The target is bacteriophage HK97-gp10, a putative tail component from Hyphomicrobiales.

Target sequence: MRAEGFDQLVIALRHAGERVEDKARKTMRRGADKIVKTAQLYAPVDKHNLEDSIHKEIGYERRGRLKIDIVMGGEVNGVNVDRYALLVHENYSSLKPGAGTIAKRMANPGVYIGEKFLERAMADSEAKLKNAMISAVAEEWTLEGGEGDSDDDDED

Starting binder sequence: QNSGRPRIILILITFRSSGGPLVIRMTLYFLQGEDEEELEEEAAELIAEAEADPNAKVTVVEFQ

The two are predicted to dock like this:
């Protein structure tokens, strides 16, 4: 059933649109958090500066469009990490793993901890983010015949 | 027409490395309007701009 022509119904549609947008933004932020955590998991260890340099930066463009940058680099504890982070990300397979990386690999069997960790985290998370967004938006689509659908994995 | 409801939701994800910090940029767009042809053109322009970057990956979620 599509909404038509009622003042009350027009107000309901506007509220549904805002809830859809809010849910989409929340889902995006959660997805970004998971990508950050996964990249931190995949990253080699040296004094944790590399892991600690991975973070999200949130911005908005016109009309509330959400932009999230997942950034690796910058200054951590007074040390600029940019060149080191790039070296490790692109070339760690040519480096001897340190004791921290070896210990992390032993603690996380089945996880490849090494080069390209940011890129791999993105690639591994893409399908999950897409599916989470589809589910979240469909759940908030309240006026379009989805009223009987109460399958809710979203525990917020 | 359902004003205020997004007609197209886009998620654009790009991975960039150009001599500075490595960045994954994730952008969520809500495209709204009355003219379906303009919406499709706006979406196509955003996707084309993102795909012009050879390292870009584009994920599209569309609800109408």

All structures and outcomes here are computed, and none rests on a binding measurement.

## Round 1

Predicted binding by the M26Y, F30Y, F63W variant falls far below that of the parent sequence, initially the starting binder. In the binder's second strand, Met26 packs against target Met28, Ala32 and Ile35 and makes a backbone hydrogen bond with Ile68. Tyr26 trades these for target Ile70 and Met122 as the binder shifts. Binder Tyr30 retains only target Ala24, and Trp63 only grazes target Ile134. The larger side chains may fit poorly, but their effects cannot be separated.

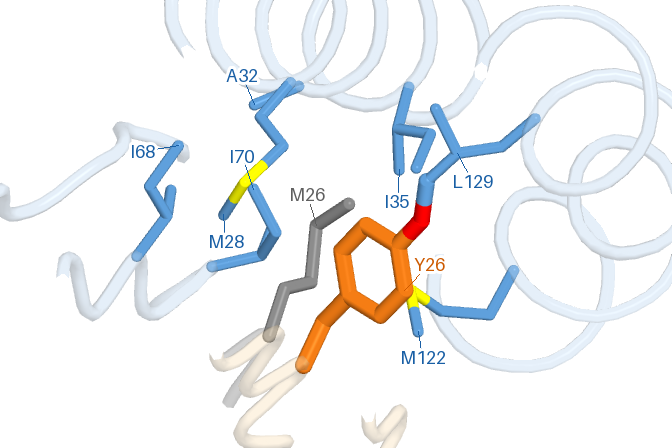
M26Y (old side chain gray, new orange) is shown with target residues in blue, including Met28, Ala32, Ile35, Ile70 and Met122. Each close-up shows one of several predicted models, with close polar atoms joined by dashes; the description keeps to bonds found in a majority of the models.

## Round 2

The predicted consequence of R5E, I13Q and L22E is roughly preserved binding. Binder Leu22 packs on target Met72, Leu86 and His89, whereas Glu22 lies near the like charges of target Glu90 and Glu119. Binder Gln13 loses target Met122. In the shifted pose, binder Glu5 and Pro6 reach target Trp141, perhaps compensating.

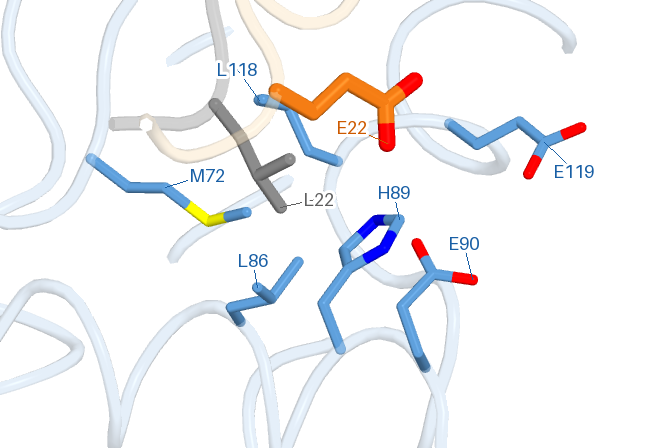
L22E is shown with target Met72, Leu86, His89, Glu90 and Glu119.

## Round 3

Modelling Q32L suggests poorer binding. Binder Gln32, in a loop, skims target Glu21; Leu32 has no lasting contact, and the pose moves. A polar side chain may suit this acidic neighbor better, although so faint a contact explains little.

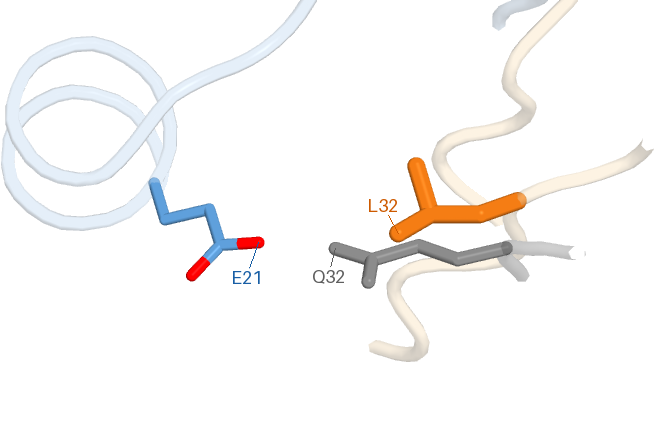
Q32L is shown with target Glu21.

## Round 4

The P6L, G19S, Q32F variant shows a predicted loss of affinity. Binder loop positions 6 and 19 make no persistent target contact before or after, and Phe32 only brushes target Glu21. The binder shifts, but the contacts offer no clear cause for the loss.

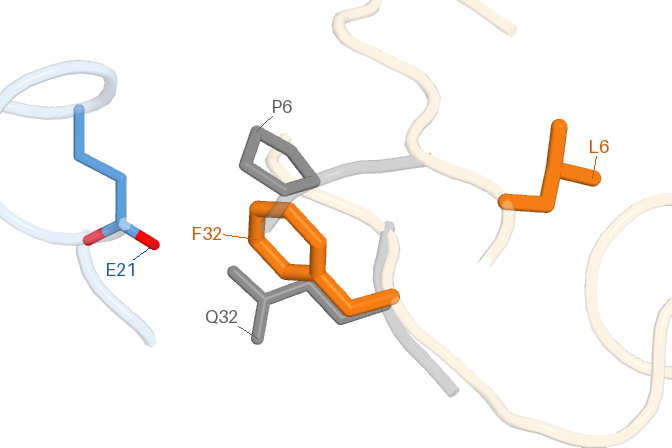
P6L and Q32F are shown with target Glu21, the old binder overlaid on the new pose.

## Round 5

Relative to the parent sequence, L22H, Q32V and V61I make the predicted interaction weaker. Binder His22 keeps the leucine's packing partners and adds target Glu90, but loses the backbone hydrogen bond to target Met72. Binder Val32 makes no stable contact, and Ile61 moves from target Lys130 to Met133 and Ile134. The lost bond may contribute, though Glu22 also lacks it in round 2 without a net penalty.

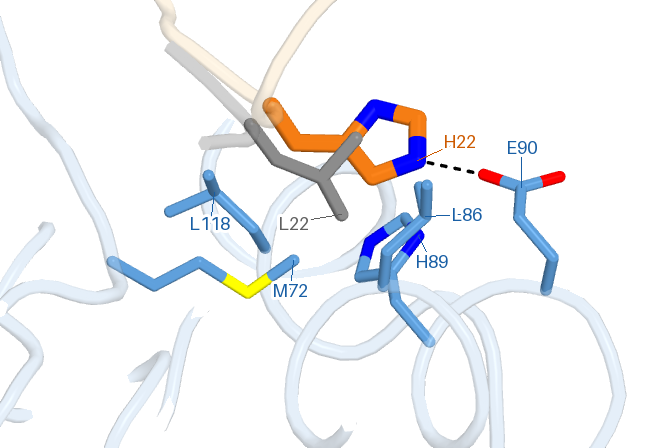
L22H is shown with target Met72, Leu86, His89 and Glu90.

## Round 6

Predicted binding by the T14F variant resembles that of the parent sequence. Thr14, in the binder's first strand, has no regular partner, while Phe14 packs on target Met122, Glu126 and Leu129. The pose shifts, and binder Ile11, Ile13 and Phe15 lose hydrophobic contacts, plausibly cancelling the gain.

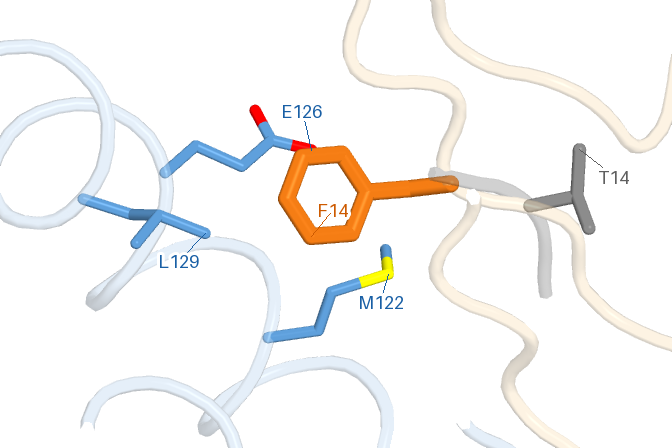
T14F is shown with target Met122, Glu126 and Leu129.

## Round 7

The computed consequence of R5M, L28F and E42W is greatly weakened binding. Binder Phe28 keeps the leucine's packing on target Ala24, Arg25 and Met28 and its backbone bond to Leu66. Binder Met5 has no steady partner, and Trp42, in the helix, meets target Arg63. The binder shifts and its first strand loses its original packing, but no single edit can be blamed.

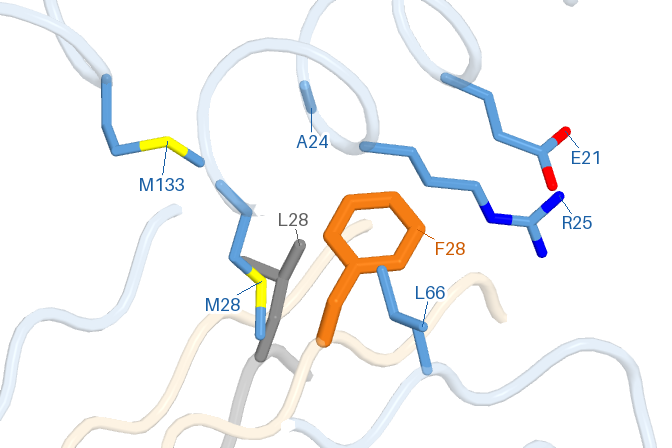
L28F is shown with target Ala24, Arg25, Met28 and Leu66.

## Round 8

Modelling Y29F, Q32R and V61F suggests better binding, and this variant becomes the parent sequence. Binder Arg32 forms a salt bridge with target Glu21, which the hydrophobic replacements at this position cannot do. In the third strand, binder Phe61 extends the valine's contact with target Lys130 to Glu126 and Leu129. Binder Phe29 rests on target Arg65 as the tyrosine does. Charge pairing and broader packing are both plausible contributors.

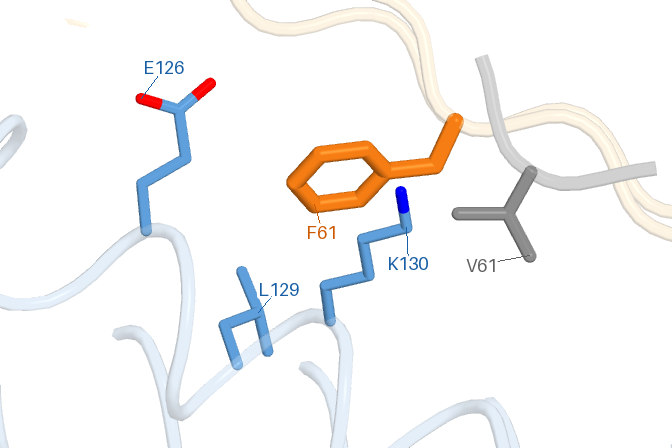
V61F is shown with target Glu126, Leu129 and Lys130, the old binder overlaid on the new pose.

## Round 9

Variant I24K shows a large predicted loss of affinity. Like the isoleucine, binder Lys24 makes a backbone hydrogen bond with target Ile70 and packs on Leu118 and Met122. However, the pose shifts and the first strand loses packing. Placing a charge among these hydrophobic side chains is probably costly.

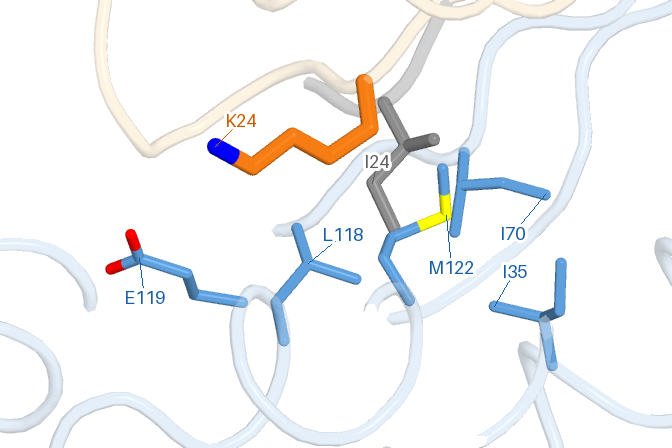
I24K is shown with target Ile70, Leu118 and Met122.

## Round 10

Relative to the parent sequence, T14F makes the predicted interaction stronger, and it is carried forward. Where the threonine has no lasting contact, binder Phe14 now packs on target His89, Leu118, Glu119 and Met122. Binder Leu10 gains target Met28 and Leu129, and binder Arg16 pairs with target Glu90, while binder Ile11 and Ile13 lose contacts. The first strand appears to present its other face. The contrast with round 6 suggests that the ring's value depends on the surrounding sequence and where it settles.

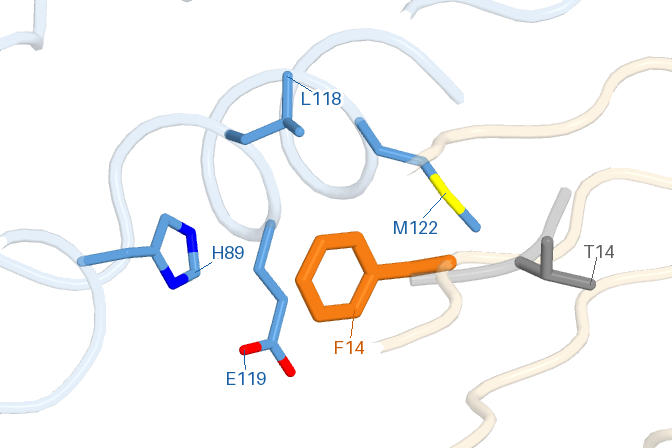
T14F is shown with target His89, Leu118, Glu119 and Met122, the old binder overlaid on the new pose.

## Round 11

Predicted binding by the P6I, F14L, M26R variant trails that of the parent sequence. Binder Leu14 no longer reaches target His89 or Leu118, and position 6 leaves target Trp141 for Val20 and Glu21. Binder Arg26 keeps the methionine's contacts and adds a hydrogen bond to the backbone of target Met28, but brings charge into a nonpolar patch. Any of these edits could contribute.

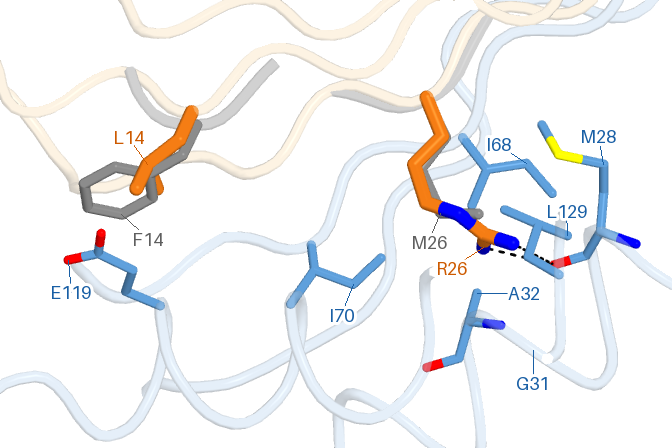
M26R and F14L are shown with target Met28, Ala32, Ile68 and Glu119.

## Round 12

The predicted consequence of F30D is essentially preserved binding. Binder Asp30 gives up packing on target Ala24 and Arg25 and sits near the like charge of Glu21. It gains a backbone hydrogen bond with target Gly64, which may offset those costs. A ring is apparently dispensable here.

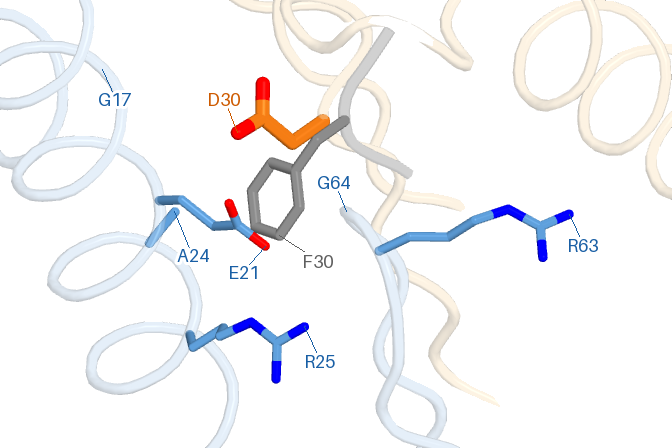
F30D is shown with target Glu21, Ala24, Arg25 and Gly64.

## Round 13

Modelling G19N, L28F and L39I suggests unchanged binding. Binder Phe28 keeps the leucine's contacts and adds target Met133, while Asn19 and Ile39 remain peripheral. Phenylalanine is thus tolerated at position 28 in this setting and need not be the cause of the loss in round 7.

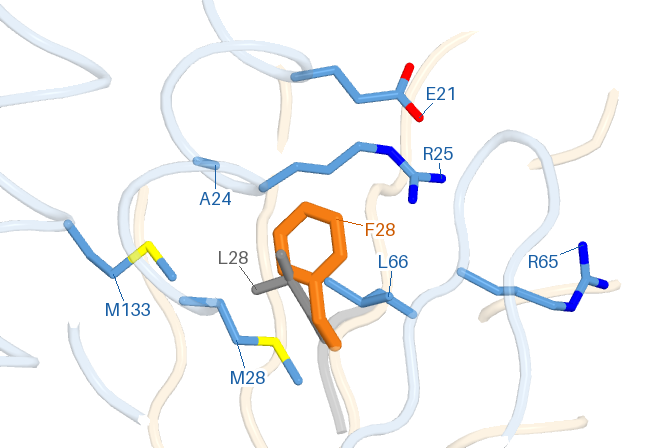
L28F is shown with target Ala24, Arg25, Met28, Leu66 and Met133.

## Round 14

Variant F61Q shows about the same predicted affinity as the parent sequence. Binder Gln61 keeps target Lys130 but loses Glu126. This charged surface seems to accept a polar side chain as readily as a ring, so Phe61 is not essential at this stage.

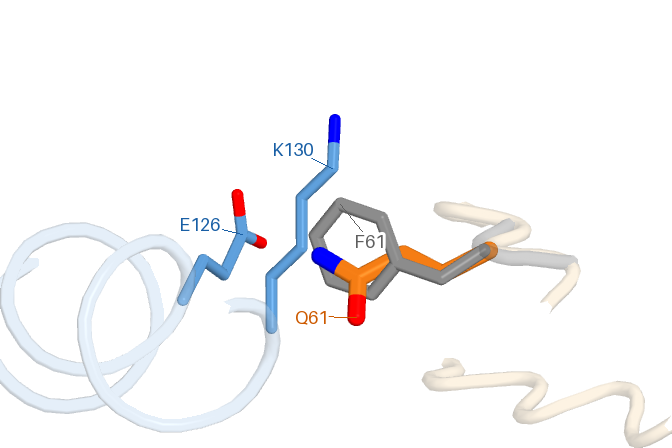
F61Q is shown with target Glu126 and Lys130.

## Round 15

Relative to the parent sequence, P21R makes the predicted interaction stronger, and it is retained. At the start of the second strand, binder Arg21 keeps the proline's packing on target Val71 and Asp82, adds Gly73, and forms a salt bridge with Asp82. This pairing probably outweighs the lost bridge between binder Arg16 and target Glu90.

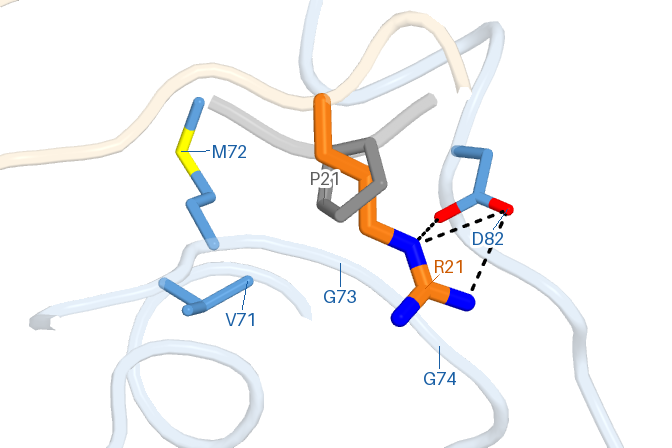
P21R is shown with target Val71, Gly73 and Asp82.

## Round 16

Predicted binding by the F30Y variant falls far short of that of the parent sequence. Binder Tyr30 keeps target Glu21 but loses Ala24 and Arg25. The first strand also reverts toward its earlier contacts, with binder Leu10 and Leu12 releasing target Leu129. Since the smaller aspartate is tolerated, the problem may be fitting a hydroxyl at the ring's tip, rather than polarity itself. This edit may also contribute to the loss in round 1.

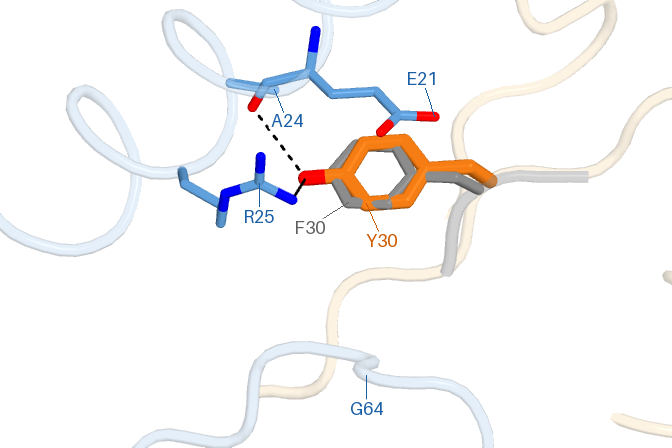
F30Y is shown with target Glu21, Ala24 and Arg25.

## Round 17

The computed consequence of D35Y is largely preserved binding, and the parent sequence stands. Binder Tyr35, in a loop, still packs on target Arg63 but cannot form the aspartate's salt bridge. That bridge seems dispensable, or is offset by new contacts with target Gly64 and Arg65.

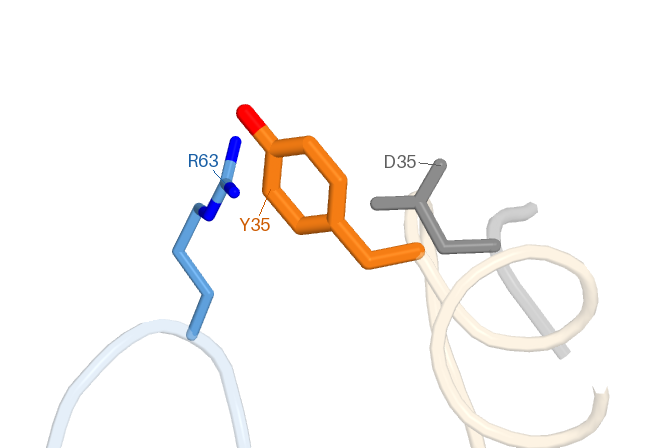
D35Y is shown with target Arg63.

## Final design

The best design comes from round 15 and carries T14F, P21R, Y29F, Q32R and V61F. Its predicted binding is far better than that of the starting binder, and its interface is modelled with confidence.

Final binder sequence: QNSGRPRIILILIFFRSSGGRLVIRMTLFFLRGEDEEELEEEAAELIAEAEADPNAKVTVFEFQ

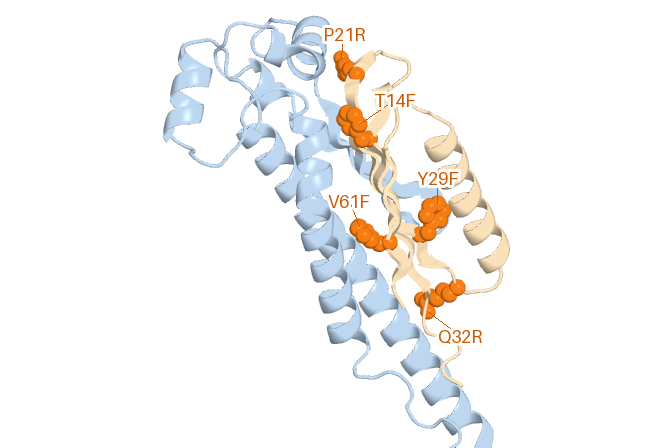
The final complex is shown with the target pale blue, the binder pale orange and the side chains that differ from the start as orange spheres.

The predictions favor a binder strand that pairs with the target's, through backbone hydrogen bonds from binder positions 22, 24, 26 and 28 to target Met72, Ile70, Ile68 and Leu66. Hydrophobic side chains at these positions pack against the target's helices, with the clearest evidence for Ile24. Alongside them, binder Leu10, Leu12 and Phe14 cover the surface around target Leu118, Met122 and Leu129, although the benefit of Phe14 depends on context.

At the edges, the predictions favor arginine at binder position 21, facing target Asp82, and probably at position 32, facing target Glu21. Binder positions 35 and 61 are more permissive, and position 30 accepts phenylalanine or aspartate. The substitutions to avoid are lysine at 24, tyrosine at 30 and hydrophobic residues at 32. Tyrosine and arginine at 26 are also suspect, though both are tested only alongside other edits.